# Side-chain swaps in a minibinder against class IV adenylate cyclase

The target is a class IV adenylate cyclase from Acidobacteriota.

Target sequence: MSGSNREVEVKLRFDSPEDALKRLGSVGAVESTPRSFEDNILFDRAHDPLHQTRRALRLRRVGDRAVVTYKGPLEGDHRYKVRVEHETAVDDGDAAERILHALGYEPHWRYQKYRTEFSLGALHVCLDETPLGCFVELEGAPDEIDRAAERLGFSVDDYVTASYRKLLELEAGRQGRRPWDLLFEPEDATS

Starting binder sequence: MTLEERLEARRSALTKEVSEILQEAENNPDMTPEEKARAGDRVQELWEAIHEVRRLIREARRAAS

Backbone model:
């Protein structure tokens, strides 16, 4: 589990999960975690809101597991998404949620995705199927990210560094809907 | 410039525009509903164009091999 270091990542948008799987396989990426459904809630507060300083507090549920993540403000270089990240698993996600609520936090945003994880050299690679489409996240050292992206057929100009929260926020705006309304239905696989 | 090189330049210009829109949006926590809709419409339009250009690049590469 990645801990309290600076997270460096980019997203690459693919036409489909099938195309992404084929291309990841061709460059030697090895599946490390099978496809899993993720249900993510971002919490914020009215007093000193995290979003105003581009911070985030997330509770992620995957099956019966729960993970709390704090993400610090986005940093410097626009080429990669860079921020401090502190993350820990919790035994009881409902209790964690009650603790956050007692501290003045409330759910502000919810997003769901199917995620498959891979290793490619020292990189952590994720295939994400979201309501907005298919993305591959490359996380690791900038030089390794760039080399892997090139092998996958992408250049630096193709990098998406926006958060899923922002991407879904824009899509909800395009549809005239609130962000919370863009959840998967069980049979709405993004295939 | 070859056809493939022209198509890659077009793809790059389109993806740069997406990146600029998304970076501006990420830096604005107080976007209005109208601003979100406009940015969302443009990003979707650009992603559709990028998809088509990528298809054409693949066709150009197969034809050249």
């Amino acid at each position: 589990m990645s801990g309290s270091n600076r997270e460096v990542e980019v997203k690459l948008r693919f036409d489909s999960p099938e195309d992404a799987l084929k291309r990841l396989g061709s460059v030697g990426a090895v599946e490390s975690t099978p496809r899993s459904f993720e249900d993510n809630i971002l919490f914020d507060r009215a007093h000193d809101p995290l979003h105003q300083t581009r911070r985030a507090l997330r509770l992620r549920r995957v099956g019966d597991r729960a993970v709390v993540t704090y993400k610090g403000p986005l940093e410097g270089d626009h080429r990669y998404k860079v921020r401090v990240e502190h993350e820990t698993a919790v035994d009881d996600g409902d209790a964690a949620e009650r603790i956050l609520h007692a501290l003045g936090y409330e759910p502000h945003w919810r997003y769901q995705k199917y995620r498959t994880e891979f290793s490619l050299g020292a990189l952590h690679v994720c295939l994400d199927e979201t309501p907005l489409g298919c993305f591959v996240e490359l996380e690791g050292a900038p030089d390794e990210i760039d080399r892997a992206a090139e092998r996958l057929g992408f250049s630096v100009d193709d990098y998406v560094t926006a958060s899923y929260r922002k991407l879904l926020e824009l899509e909800a705006g395009r549809q005239g809907r609130r962000p919370w309304d863009l959840l998967f239905e069980p049979e709405d696989a993004t295939s | 410039m070859t056809l493939e090189e022209r198509l890659e330049a077009r793809r790059s210009a389109l993806t740069k525009e997406v990146s600029e829109i998304l970076q501006e949006a990420e830096n604005n926590p107080d976007m209005t509903p109208e601003e979100k809709a406009r940015a969302g419409d443009r990003v979707q339009e650009l992603w559709e164009a990028i998809h088509e250009v990528r298809r054409l690049i693949r066709e150009a590469r197969r034809a050249a091999s």

All structures and outcomes are computed rather than measured, with each effect drawn from comparing predicted interfaces.

## p.Ala25Leu

Q: Consider p.Ala25Leu. Binder Ala25 rests against target Lys166 and Leu170, and its backbone hydrogen-bonds to that lysine. Does the swap raise, lower or preserve predicted binding relative to the parent, the best design so far?

A: It lowers it sharply, and the starting design stays. The variant cannot be placed reliably on the target, perhaps because leucine is too bulky for this spot.

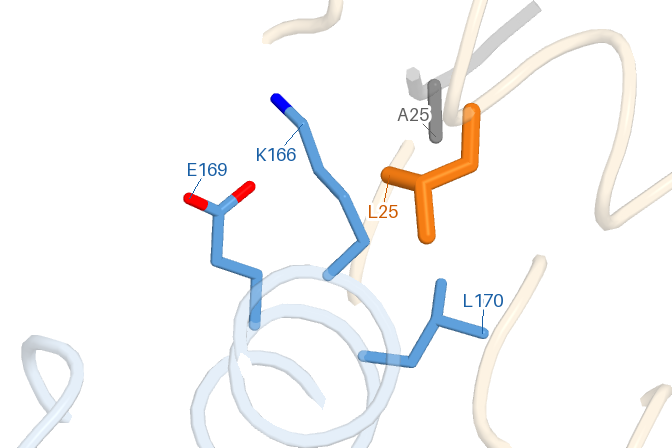
Binder p.Ala25Leu, with the old side chain in gray, the new one in orange, and target Lys166, Glu169 and Leu170 in blue. Throughout, dashed lines are the polar contacts of just the one model drawn; a bond that most other predictions lack is treated as absent in the text.

## p.Lys16Arg and p.Asp41Ala

Q: Binder Lys16 touches target Asp157, and binder Asp41 touches target Arg174. Do p.Lys16Arg and p.Asp41Ala improve predicted binding?

A: Yes, and both carry forward. Arg16 adds a salt bridge to target Asp157, while Ala41 still meets target Arg174. Arginine's broad charged tip may pair better with the carboxylate, but neither swap can be credited alone.

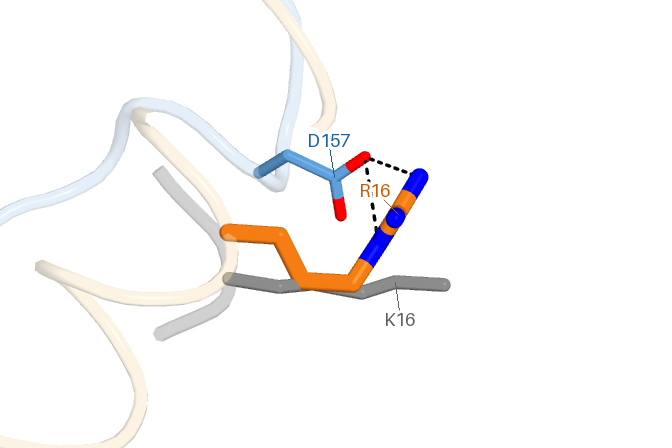
Binder p.Lys16Arg beside target Asp157.

## p.Gln44Tyr

Q: Binder Gln44 lies against target Arg174. Pick the word for predicted binding after p.Gln44Tyr: stronger or weaker?

A: Neither; it is about equal, so the parent stays. Tyr44 also meets target Arg174, while binder Ala41 loses touch with it. The ring seems to offer no net advantage.

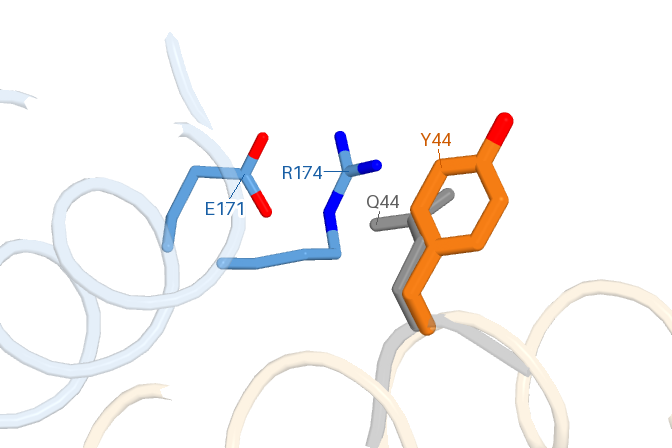
Binder p.Gln44Tyr with target Glu171 and Arg174.

## p.Arg11Tyr and p.Ala39Gln

Q: Binder Arg11 forms a salt bridge with target Asp158, and binder Ala39 touches target Leu170. Does modelled binding survive p.Arg11Tyr and p.Ala39Gln intact?

A: Yes, about unchanged, and the parent stays. Tyr11 leans on target Asp158 and hydrogen-bonds to it, possibly making up for the salt bridge, while Gln39 only grazes target Leu170. Elsewhere, binder Thr15 and Arg54 lose hydrogen bonds, though Thr15 gains contact with target Asp157.

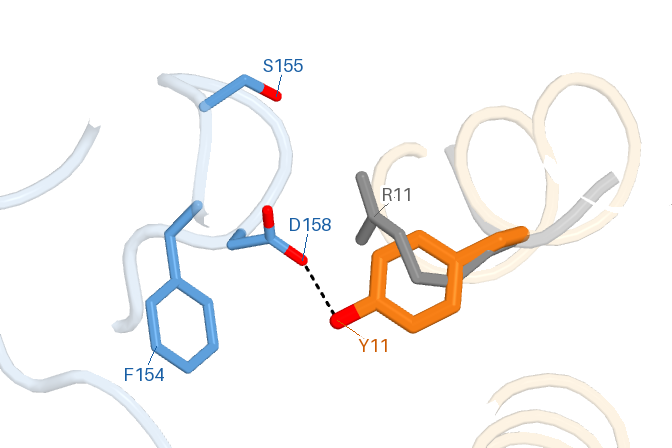
Binder p.Arg11Tyr with target Phe154, Ser155 and Asp158.

## p.Glu26Asp

Q: Binder Glu26 touches target Leu74 and hydrogen-bonds to the backbone and side chain of target Ser163. Is the p.Glu26Asp variant predicted to be a stronger binder than the parent, or a weaker one?

A: A weaker one, so it is dropped. Asp26 trades those contacts for a touch on target Ala162 and a hydrogen bond from its own backbone to target Arg54. The charge is unchanged, so shorter reach is the likely cause.

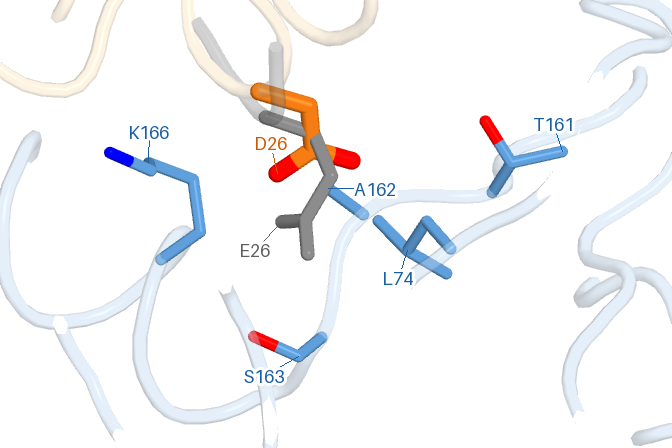
Binder p.Glu26Asp with target Leu74, Ala162 and Ser163.

## p.Arg16Lys, p.Ser19Ala and p.Ala41Asp

Q: Binder Arg16 pairs with target Asp157, binder Ser19 hydrogen-bonds to the backbone of target Tyr159, and binder Ala41 meets target Arg174. What is the expected effect of p.Arg16Lys, p.Ser19Ala and p.Ala41Asp together?

A: They are expected to diminish binding, and none is kept. Lys16 and Ala19 only brush their target partners, while Asp41 stays against target Arg174. The lost salt bridge and hydrogen bond are plausible causes, though their shares cannot be separated.

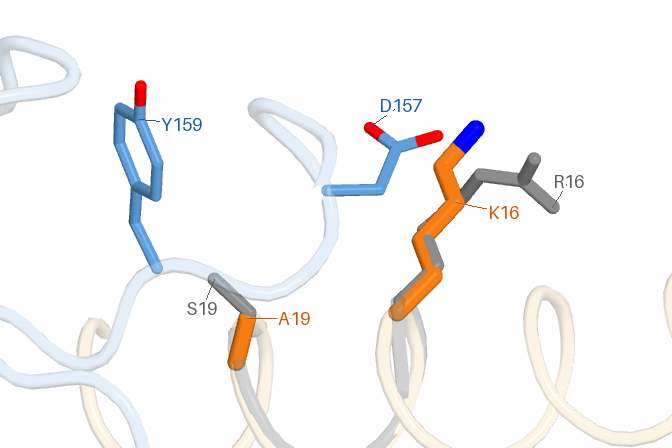
Binder p.Ser19Ala and p.Arg16Lys with target Asp157 and Tyr159.

## p.Thr15Ser

Q: Consider p.Thr15Ser. Binder Thr15 touches target Asp158 and hydrogen-bonds to it. Does the swap raise, lower or preserve predicted binding?

A: It raises it, and this variant becomes the parent. Ser15 keeps both interactions, so they do not explain why removing threonine's methyl group helps.

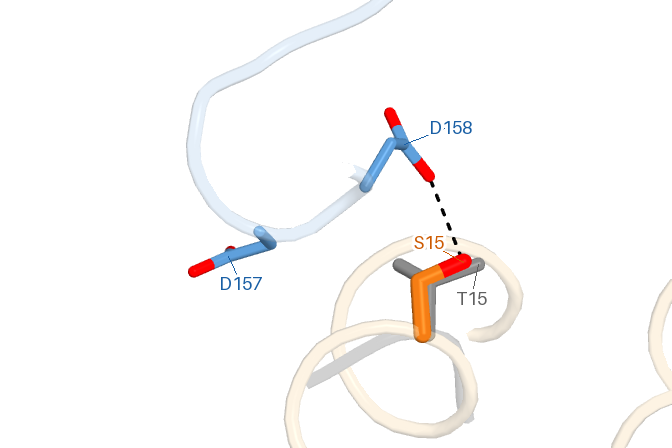
Binder p.Thr15Ser with target Asp157 and Asp158.

## p.Lys36Ile, p.Gln44His and p.His51Phe

Q: On the binder's second helix, Lys36 touches target Leu170, Gln44 meets target Arg174, and His51 hydrogen-bonds to target Asp15. Do p.Lys36Ile, p.Gln44His and p.His51Phe improve modelled binding?

A: Yes, and all three carry forward. Ile36 lies against target Glu169 and Leu170, and His44 stays with target Arg174. Phe51 gives up the hydrogen bond but rests on target Arg13 and Asp15. Binder Arg54 also reaches target Phe154, while binder Met31 and Ala39 leave target Leu170. Better nonpolar packing may explain the gain, but no single swap is isolated.

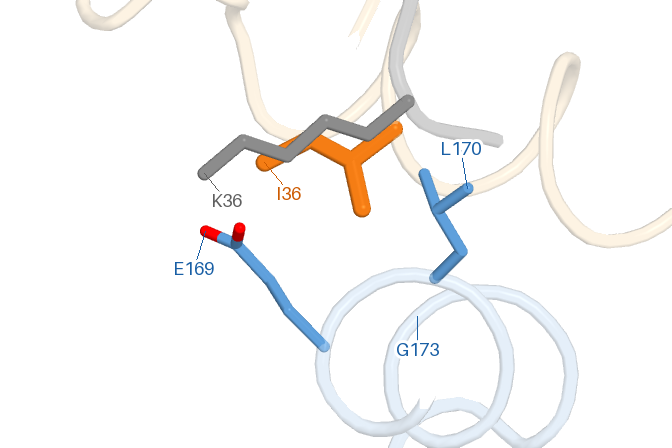
Binder p.Lys36Ile with target Glu169, Leu170 and Gly173.

## p.Leu22Phe, p.Ala25Gly and p.Ala37Val

Q: Binder Leu22 touches target Ala162 and Leu167, binder Ala25 meets target Lys166 and Leu170, and binder Ala37 skims target Gly173 and Arg174. With p.Leu22Phe, p.Ala25Gly and p.Ala37Val, is predicted binding stronger or weaker?

A: Weaker, so the parent stays. Phe22 adds contact with target Val160 and Leu170, and Val37 settles against target Gly173. Gly25 retains only its backbone hydrogen bond to target Lys166. Glycine's lost packing and tendency to loosen helices may outweigh the added contacts, although the larger side chains could also contribute.

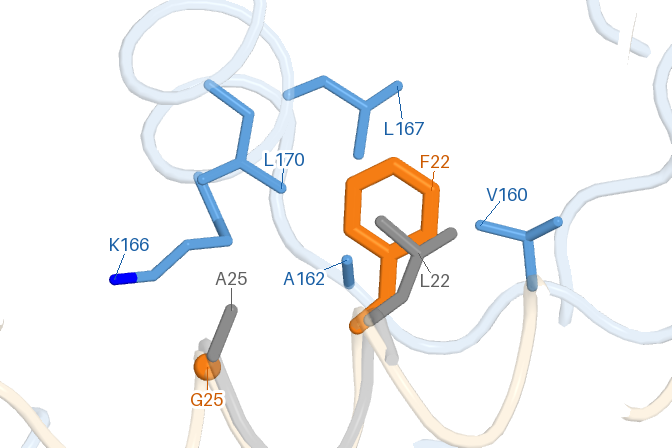
Binder p.Leu22Phe and p.Ala25Gly with target Val160, Ala162, Lys166, Leu167 and Leu170.

## p.Arg16Lys and p.His44Phe

Q: Binder Arg16 forms a salt bridge with target Asp157, and binder His44 touches target Arg174. Does predicted binding survive p.Arg16Lys and p.His44Phe intact?

A: No, it weakens greatly, and both are dropped. Lys16 touches target Asp157 without the salt bridge, and Phe44 meets target Glu171 and Arg174. Binder Ala25 leaves target Leu170, and binder Glu26 loses its bond to the backbone of target Ser163. Tyrosine was tolerated at 44 in an earlier parent, which casts suspicion on the lysine without clearing phenylalanine.

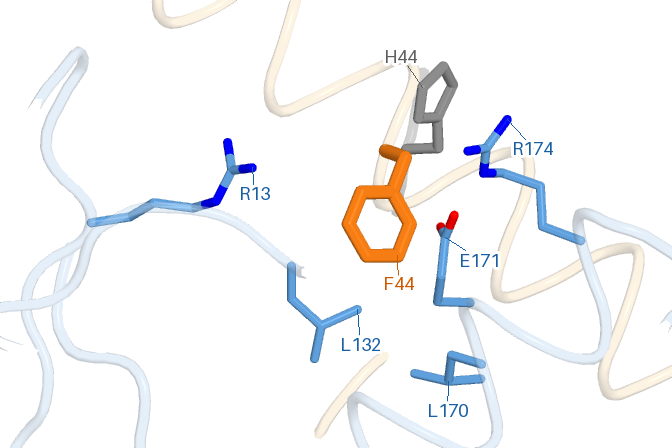
Binder p.His44Phe with target Leu170, Glu171 and Arg174.

## p.His44Pro and p.Arg54Lys

Q: Binder His44 meets target Arg174. Binder Arg54 hydrogen-bonds to the backbone of target Arg13, pairs with target Asp15 and touches target Phe154. Do p.His44Pro and p.Arg54Lys give a stronger or a weaker predicted binder?

A: A weaker one, so the parent stays. Pro44 has no lasting target contact, and Lys54 turns to target Asp158 and the backbone of target Gly153. Binder Arg16 also loses its salt bridge to target Asp157, while binder Arg11 gains one. Proline may distort the helix, and lysine may be unable to reproduce arginine's network.

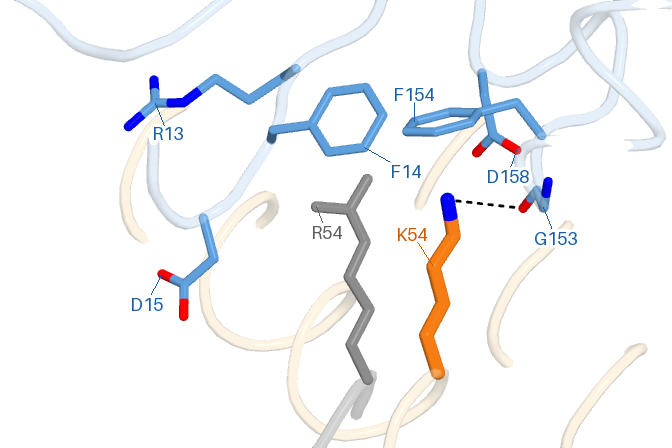
Binder p.Arg54Lys with target Arg13, Asp15, Gly153, Phe154 and Asp158.

## p.Leu22Asp

Q: Binder Leu22 sits against target Ala162 and Leu167. What is the expected effect of p.Leu22Asp on binding?

A: Essentially none, and the parent stays. Asp22 keeps only target Ala162, and binder Ser15, Trp47 and Arg54 each lose some packing. Placing a charge by a nonpolar patch is usually costly, and the contacts do not explain this tolerance.

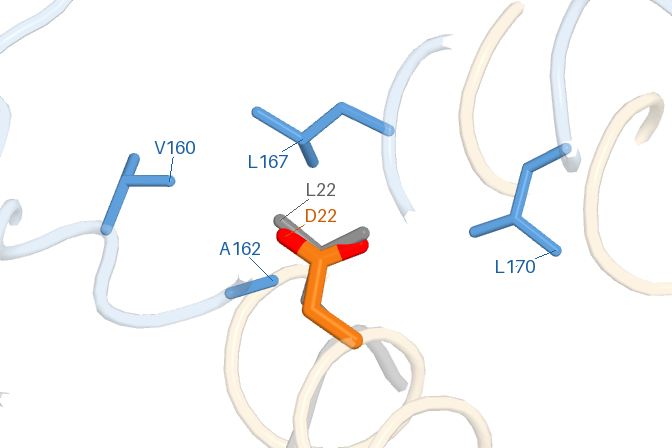
Binder p.Leu22Asp with target Val160, Ala162, Leu167 and Leu170.

## p.Ala41Arg

Q: Consider p.Ala41Arg. Binder Ala41 touches target Arg174. Does the swap raise, lower or preserve computed binding?

A: It preserves it, and alanine stays. Arg41 still lies against target Arg174, perhaps because two flexible side chains can touch while holding their like charges apart.

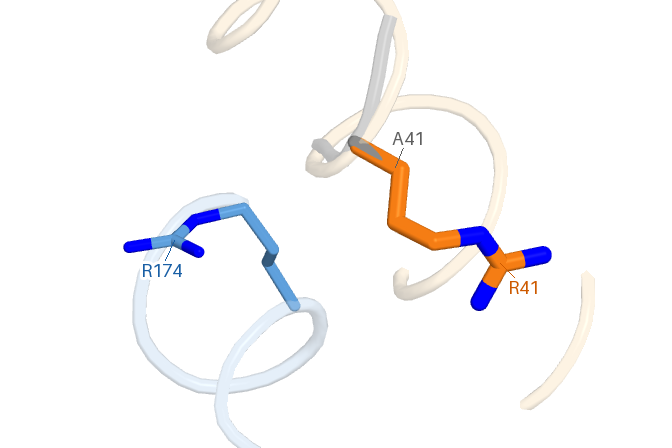
Binder p.Ala41Arg beside target Arg174.

## p.Ala41Met and p.Arg54His

Q: Binder Ala41 meets target Arg174, while binder Arg54 engages target Arg13, Asp15 and Phe154. Do p.Ala41Met and p.Arg54His improve predicted binding?

A: No, it worsens, and neither is kept. Met41 holds on to target Arg174, but His54 finds no stable partner, and binder Trp47 leaves target Phe135. Since position 41 has accepted a long side chain, the shorter, mostly neutral histidine is the likelier cause.

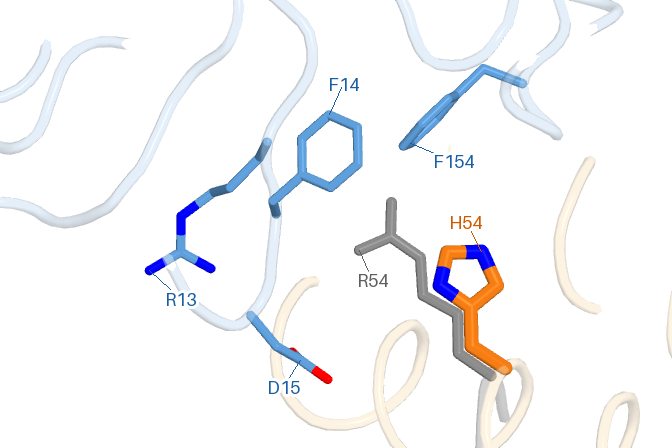
Binder p.Arg54His with target Arg13, Phe14, Asp15 and Phe154.

## p.Arg11Lys

Q: Binder Arg11 forms a salt bridge with target Asp158. Pick the word for predicted binding after p.Arg11Lys: stronger or weaker?

A: Neither; it is about equal, and the parent stays. Lys11 keeps the salt bridge. Binder Ser12 loses its hydrogen bond to target Asp157, while binder Pro29 reaches target Gln52. Together with the tyrosine result, this suggests that several hydrogen-bond donors suit position 11.

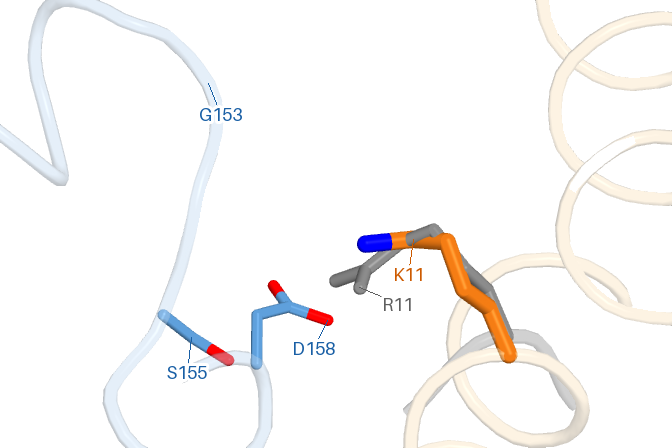
Binder p.Arg11Lys with target Gly153, Ser155 and Asp158.

## p.Ala37Glu

Q: Binder Ala37 only grazes target Gly173 and Arg174. Does modelled binding survive p.Ala37Glu intact?

A: Yes, about unchanged, so the parent stays. Glu37 touches target Gly173 but forms no salt bridge with the neighbouring arginine, which may be why the charge adds little.

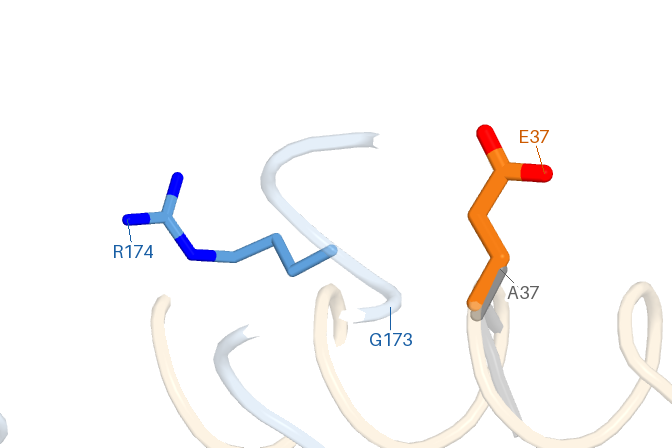
Binder p.Ala37Glu with target Gly173 and Arg174.

## p.Ser15Ala and p.Ala41Gln

Q: Binder Ser15 touches target Asp157 and Asp158, hydrogen-bonding to the latter, and binder Ala41 meets target Arg174. Is the variant with p.Ser15Ala and p.Ala41Gln predicted to be a stronger binder than the parent, or a weaker one?

A: Neither; it is about equivalent and is not kept. Ala15 touches both aspartates without the hydrogen bond, and Gln41 meets target Arg174. Small size may matter more than the hydroxyl at 15, unless the swaps offset each other.

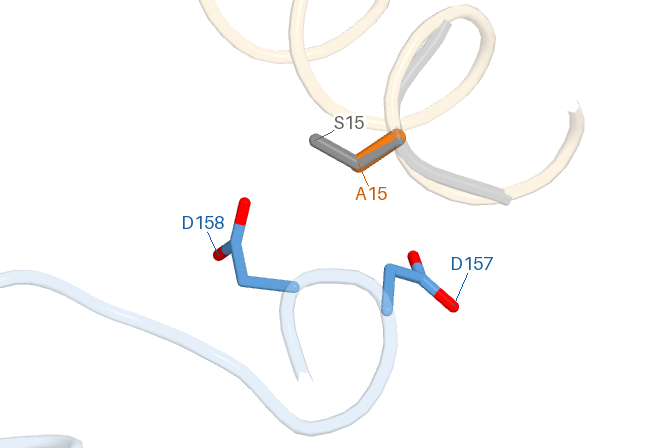
Binder p.Ser15Ala with target Asp157 and Asp158.

## The resulting design

The best design combines p.Thr15Ser, p.Lys16Arg, p.Lys36Ile, p.Asp41Ala, p.Gln44His and p.His51Phe. It is predicted to bind far better than the start, with a confidently modelled interface.

Final binder sequence: MTLEERLEARRSALSREVSEILQEAENNPDMTPEEIARAGARVHELWEAIFEVRRLIREARRAAS

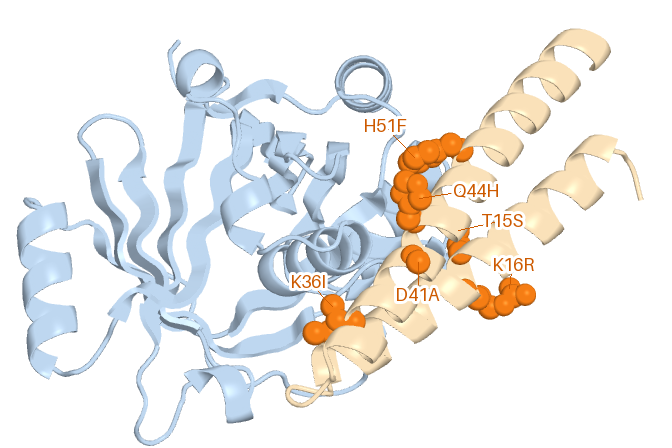
The whole final complex, with the target in pale blue, the binder in pale orange and side chains that differ from the start as orange spheres.

## What this target wants from a binder

On the binder's first helix, the predictions favor alanine at 25, close against target Lys166 and Leu170, and glutamate at 26, long enough to reach target Ser163. They also favor a small residue at 15 beside target Asp158, with serine ahead of threonine. Single swaps support all three preferences.

Combined swaps point less firmly to arginine at binder positions 16 and 54, paired with target Asp157 and Asp15 respectively. Binder Ile36, His44 and Phe51 are favored as a set, meeting the target helix from Glu169 to Arg174 and the patch around target Arg13. Binder positions 11, 22, 37 and 41 each accept some change.

The predictions argue against bulk at binder position 25 and a shorter acid at 26. With less certainty, they also discourage lysine at 16, lysine or histidine at 54, and the helix breakers glycine at 25 and proline at 44.